# Fitting a nanobody to a pentapeptide repeat protein

This site posed a mixed chemical problem: a helical patch of leucine, alanine and valine lay beside a short strand with exposed backbone, with charged side chains nearby. A binder had to cover the greasy surface without stranding polar groups.

The target was a pentapeptide repeat protein from an uncultured Caudovirales phage: MIINGLEIRPRADLTGADLTGADLTGADLFGADLTGANLTRADLTGADLRGADLFGADLTRANLTRANLTRANLTRANLTGARASATTQWPTDLLAALGVVIR

The starting nanobody was: QVQLVESGGGLVQAGGSLTLSCVASGRTSSINAMGWFRQAPGKEREFVAAINLSDGSTNYADSVKGRFTISRDDAKNTVYLQMNSLKPEETAVYYCAAISILRGSSDFILSLYWGQGTQVTVSS

All structures and binding effects here came from computer prediction, not from experiments. Numbering runs sequentially along each chain, not by an antibody scheme. Mutations always refer to the nanobody, and the parent is the best design so far.

## 1. N32Q/A33S/Y113F

Asn32 and Ala33 in CDR1 grazed target Val101 (Ala33 also Val100), and Tyr113 in CDR3 grazed target Thr80. The trio was predicted to be tolerated, without gain, so the parent stayed. Ser33 hydrogen-bonded to the target's Leu98 backbone and Phe113 met Thr80, but framework Glu44 lost its salt bridge to target Arg71, perhaps offsetting these additions.

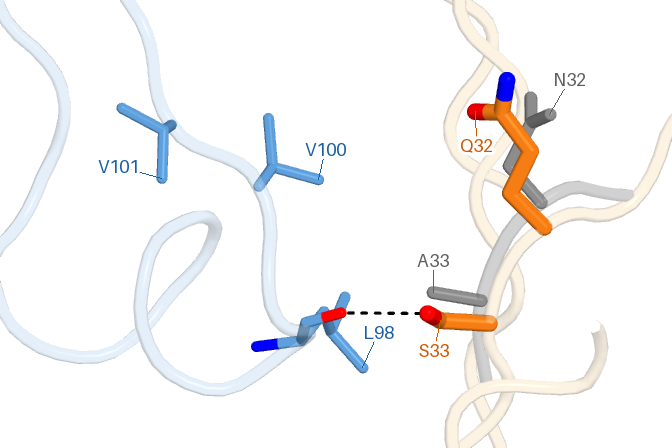
A33S and N32Q near target Leu98, Val100 and Val101, with old side chains gray, new ones orange and target residues blue. Dashes in these pictures mark polar contacts in a single prediction; the text follows the consensus of the predictions, so the two can differ.

## 2. A33F/I101Y

Ala33 skimmed the target, while Ile101 in CDR3 rested against target Val101 and Ile102. Predicted affinity fell. Phe33 reached target Leu98, Gly99 and Val100, but Tyr101 swapped its former partners for Val100, and the Glu44 salt bridge disappeared. Two added rings may have crowded this patch.

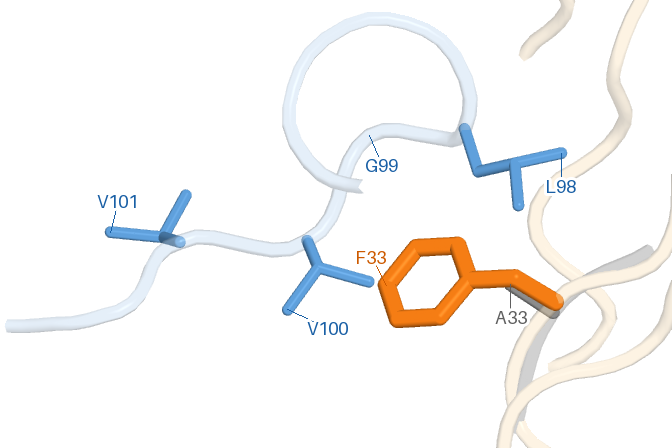
A33F beside target residues Leu98 to Val101.

## 3. I101V/S106D/F108Y

In CDR3, Ile101 touched target Val101 and Ile102, and Ser106 brushed Ser85 and Ala86. Phe108 paired its backbone with target Ala84 and covered Ala84, Ser85 and Ile102. This variant was predicted to bind better and became the parent. Tyr108 kept those contacts and added a hydrogen bond to target Trp90, a plausible but unisolated source of the gain. The smaller valine still reached Ile102, and Asp106 stayed peripheral.

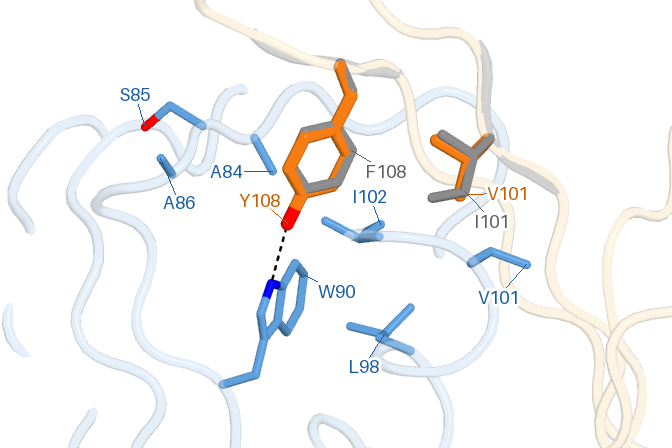
F108Y and I101V with target Ala84, Ser85, Trp90 and Ile102.

## 4. D107Q/S111N

Asp107 formed a salt bridge with target Arg83, while Ser111 touched target Thr80 and hydrogen-bonded to the Gly81 backbone. The pair was predicted to be damaging. Asn111 preserved serine's contacts, and Gln107 hydrogen-bonded to target Thr65 and Arg83. A neutral amide may have been a poor substitute for the charge pair.

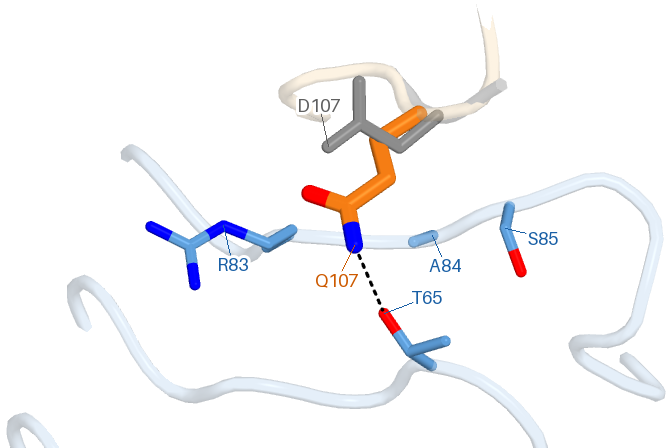
D107Q with target Thr65 and Arg83.

## 5. T58D/Y108D

Thr58 in CDR2 hardly reached target Val100, whereas Tyr108 engaged target Ala84, Ser85, Trp90 and Ile102. The variant was predicted to bind worse. Asp58 remained marginal, and Asp108 kept only the backbone pairing, probably leaving nonpolar surface uncovered.

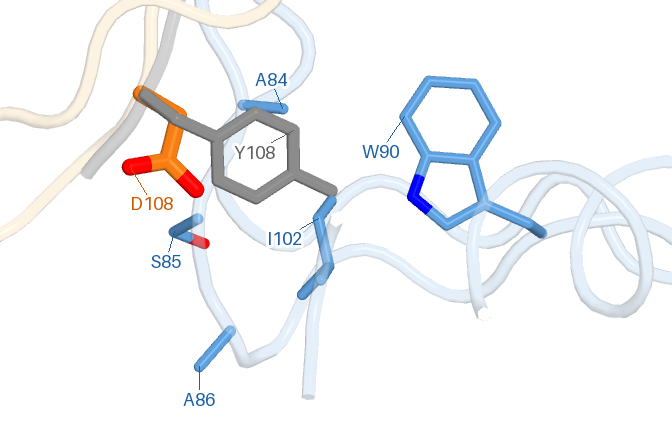
Y108D with target Ala84, Trp90 and Ile102.

## 6. N52D/Y108F

Asn52 in CDR2 lay against target Val100 and hydrogen-bonded to its backbone; Tyr108 bonded to target Trp90. Predicted affinity fell sharply. Both hydrogen bonds vanished, although Phe108 still packed as before. Asp52 drew back, perhaps because a carboxylate suits neither a valine nor a backbone carbonyl.

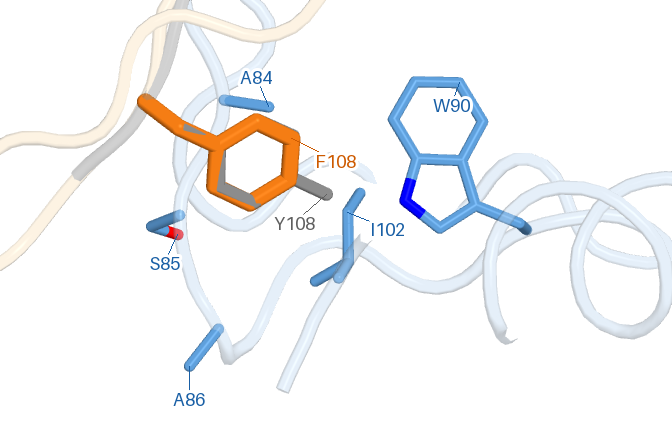
Y108F with target Ala84, Trp90 and Ile102.

## 7. D106Q/Y108L/I109M

Asp106 grazed target Ser85, Tyr108 spanned target Ala84 and Ile102, and Ile109 leaned on target Gly81 and Arg83. Together the mutations were predicted to be damaging. Gln106 stayed peripheral, Leu108 held only Ala84 and Met109 only Gly81. Hydrophobicity without the matching shape seemed insufficient.

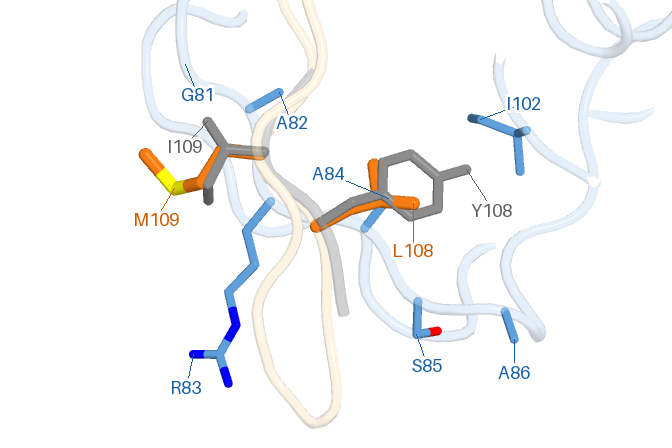
Y108L and I109M with target Gly81, Arg83, Ala84 and Ile102.

## 8. I51T/D106E/L110K

Ile51 and Asp106 sat at the margins. Leu110 paired its backbone with target Gly81 and Ala82 and nestled against Trp90 and Leu98. This design was predicted to bind far worse. Its placement was too uncertain to read contacts, but burying a lysine charge in leucine's greasy niche was a likely problem.

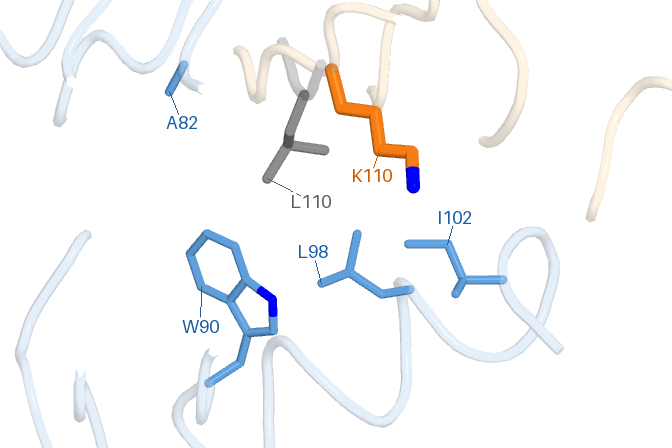
L110K, overlaid on the parent's pose, with target Ala82, Trp90 and Leu98.

## 9. S57N/S111P

Ser57 in CDR2 brushed target Val100, and Ser111 contacted target Thr80 and Gly81. Predicted affinity dropped steeply, and no reliable binding arrangement emerged. Proline's rigid ring may have distorted the neighbouring backbone pairing, though Asn57 could not be excluded.

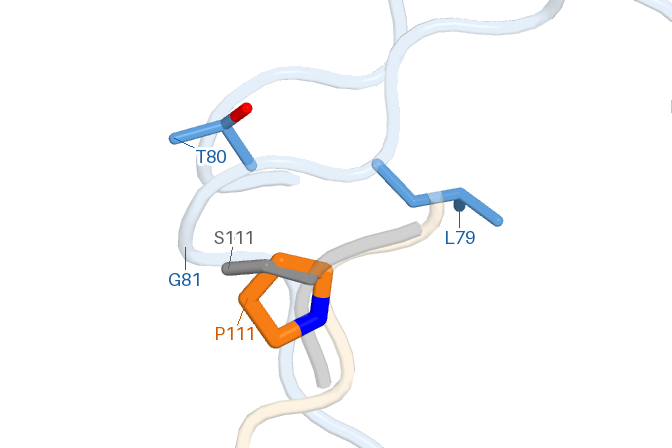
S111P with target Leu79, Thr80 and Gly81.

## 10. T58I/Y108R

Thr58 skimmed target Val100, while Tyr108 covered the target strand and bonded to Trp90. The result was predicted to bind worse. Ile58 found no lasting partner. Arg108 retained Ala84 and Ile102 but lost Ser85 and Trp90, suggesting that a flexible chain only partly replaced the ring.

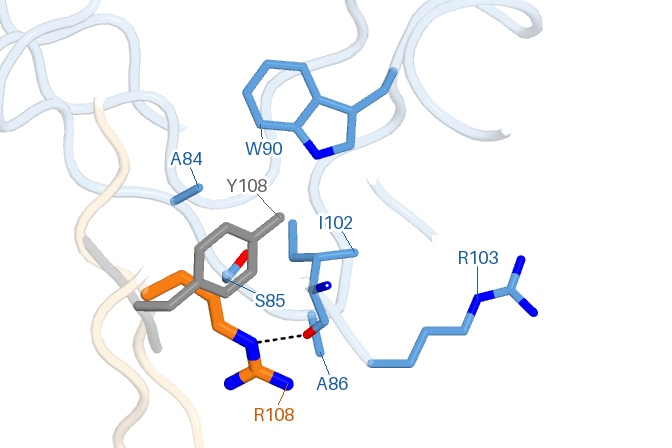
Y108R with target Ala84, Trp90, Ile102 and Arg103.

## 11. S57L/S111A

Ser57 hardly met target Val100; Ser111 touched target Thr80 and bonded to the Gly81 backbone. Predicted affinity rose, making this the new parent. Leu57 packed against target Val100 and Arg103, while Ala111 kept only Thr80. The added packing may have outweighed the loss of serine's bond and of framework contacts with target Leu74 and Thr75.

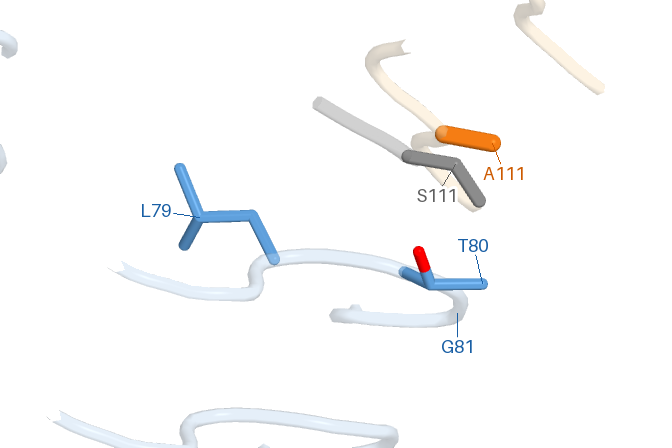
S111A with target Leu79, Thr80 and Gly81.

## 12. N52L/L112F

Asn52 hydrogen-bonded to the target's Val100 backbone, and Leu112 in CDR3 touched target Leu79 and Leu94. The pair was predicted to be advantageous and was carried forward. Leu52 covered target Val100 and Val101, Phe112 extended to Leu98, and framework Trp114 gained Leu94. Fuller hydrophobic coverage probably repaid the missing hydrogen bond, even though Leu57 slipped off Val100.

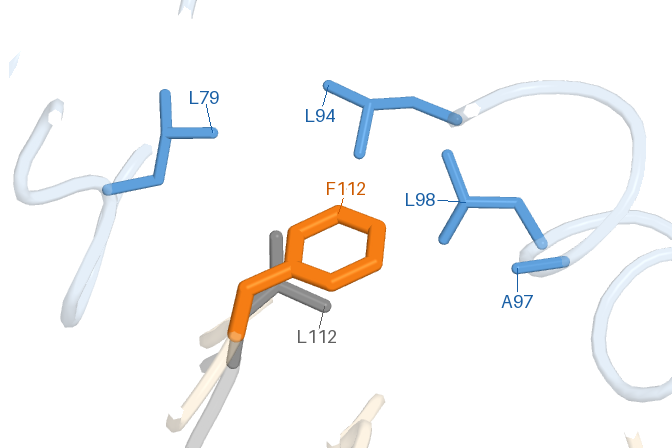
L112F with target Leu79, Leu94 and Leu98.

## 13. L52S/Y108F/I109R

Leu52 covered target Val100 and Val101, Tyr108 bonded to target Trp90, and Ile109 lay on target Gly81 and Arg83. The combination was predicted to be severely damaging. Ser52 lost Val101 and Phe108 lost the Trp90 bond. Arg109 bonded to the Gly81 backbone but brought positive charge close to Arg83. Each change could have contributed.

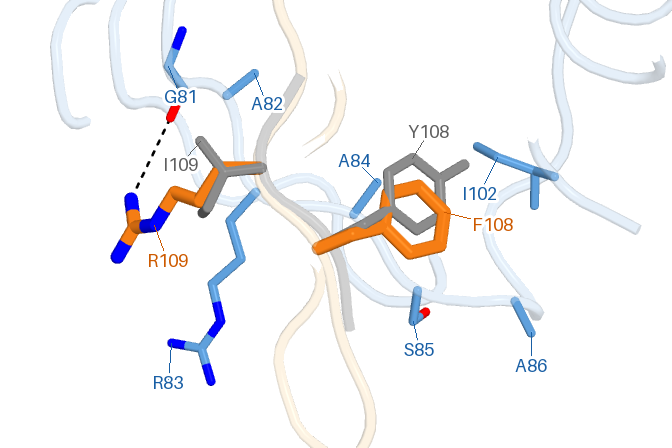
Y108F and I109R with target Gly81, Arg83, Ala84 and Ile102.

## 14. L52N/L57S/F112L

Leu52 touched the target's two valines, Leu57 its Arg103, and Phe112 its leucine cluster. Restoring the starting residues made predicted affinity fall sharply. Asn52 regained its hydrogen bond but lost target Val101, Ser57 made only glancing contact, and Leu112 fell short of Leu98. This supported the value of the larger nonpolar side chains as a group.

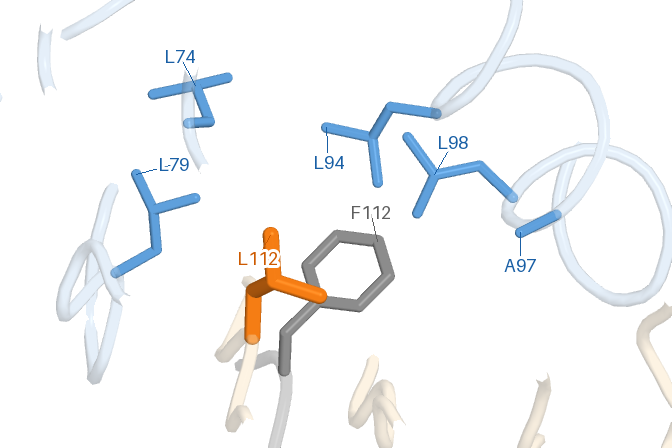
F112L with target Leu79, Leu94 and Leu98.

## 15. N59H/A111V

Asn59 in CDR2 hydrogen-bonded to the target's Ala96 backbone, and Ala111 sat against target Thr80. This variant was predicted to bind much worse and could not be docked with confidence. Histidine may have broken the bond, or branched valine may have crowded the strand.

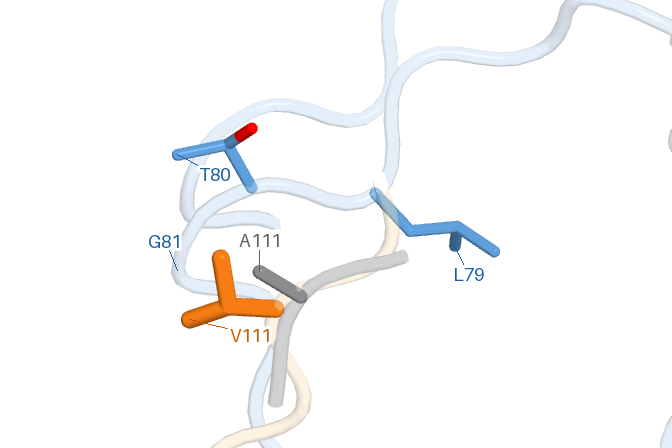
A111V with target Leu79, Thr80 and Gly81.

## 16. D55N/D106F

Asp55 in CDR2 formed a salt bridge with target Arg103, while Asp106 grazed target Ser85 and Ala86. Predicted affinity plunged. Asn55 had no persistent contact, and Phe106 scarcely reached Ser85. Losing the charge pair probably hurt, and the exposed ring offered little in return.

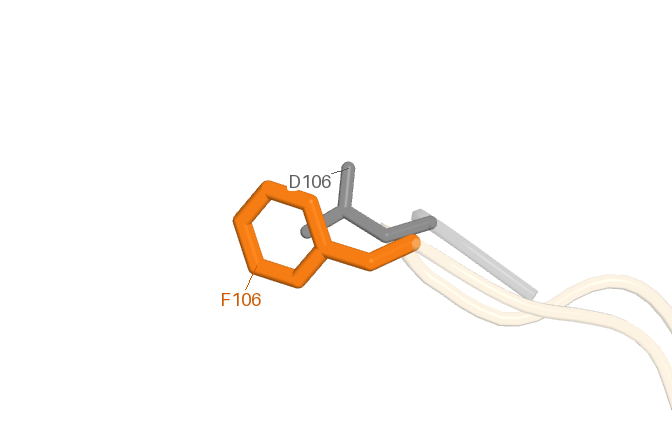
D106F, with no target residue near enough to be drawn.

## 17. L57S/Y108F

Leu57 rested on target Arg103, and Tyr108 bonded to target Trp90. The pair was predicted to be highly damaging. Ser57 lost Arg103, and Phe108 kept its packing without the Trp90 bond. Either loss could have driven the result.

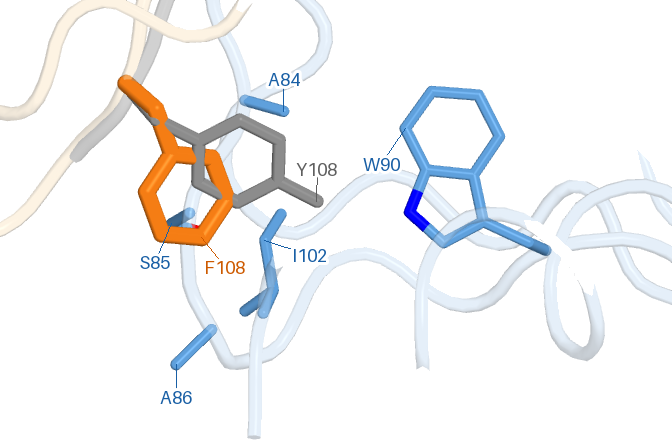
Y108F with target Ala84, Ser85, Trp90 and Ile102.

## The best design and what the target wanted

The step 12 design, carrying N52L/S57L/I101V/S106D/F108Y/S111A/L112F, was the best overall: QVQLVESGGGLVQAGGSLTLSCVASGRTSSINAMGWFRQAPGKEREFVAAILLSDGLTNYADSVKGRFTISRDDAKNTVYLQMNSLKPEETAVYYCAAISVLRGSDDYILAFYWGQGTQVTVSS

It was predicted to bind far better than the start, with a confidently modelled interface.

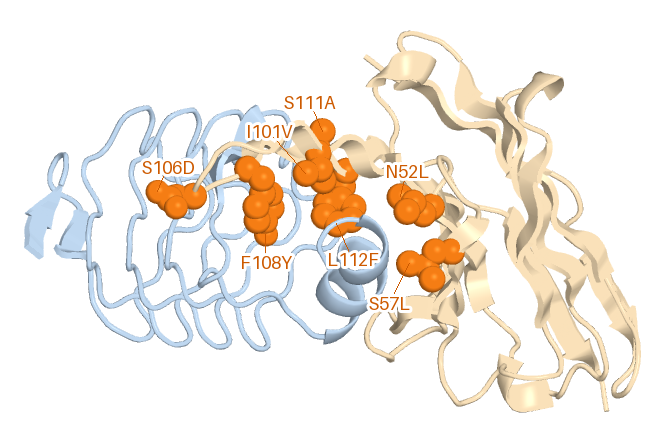
The final complex, with the target pale blue, the nanobody pale orange and side chains that differ from the start as orange spheres.

Mutations always came in groups, so preferences at single positions remain inferences. The predictions favored a CDR3 whose backbone paired with target Gly81, Ala82 and Ala84 through nanobody positions 108 and 110. Tyrosine suited 108, offering a ring for target Ile102 and a hydroxyl for Trp90. Nonpolar Ile109 and Leu110 and a small Ala111 completed that stretch.

Over the target's helical patch, the predictions favored hydrophobic cover: Phe112 on the leucine cluster and Leu52 on the valines, with Leu57 reaching Arg103. Nanobody Phe37, Phe47 and Ile99 also packed there, but were never varied. Around the rim, the favored design kept Asp55 and Asp107 opposite target Arg103 and Arg83, Arg45 opposite target Asp93, and Asn59 on the target's Ala96 backbone.

The predictions disfavored variants that removed those two aspartates, replaced Tyr108, put charge at 52, 109 or 110, or placed proline or valine at 111.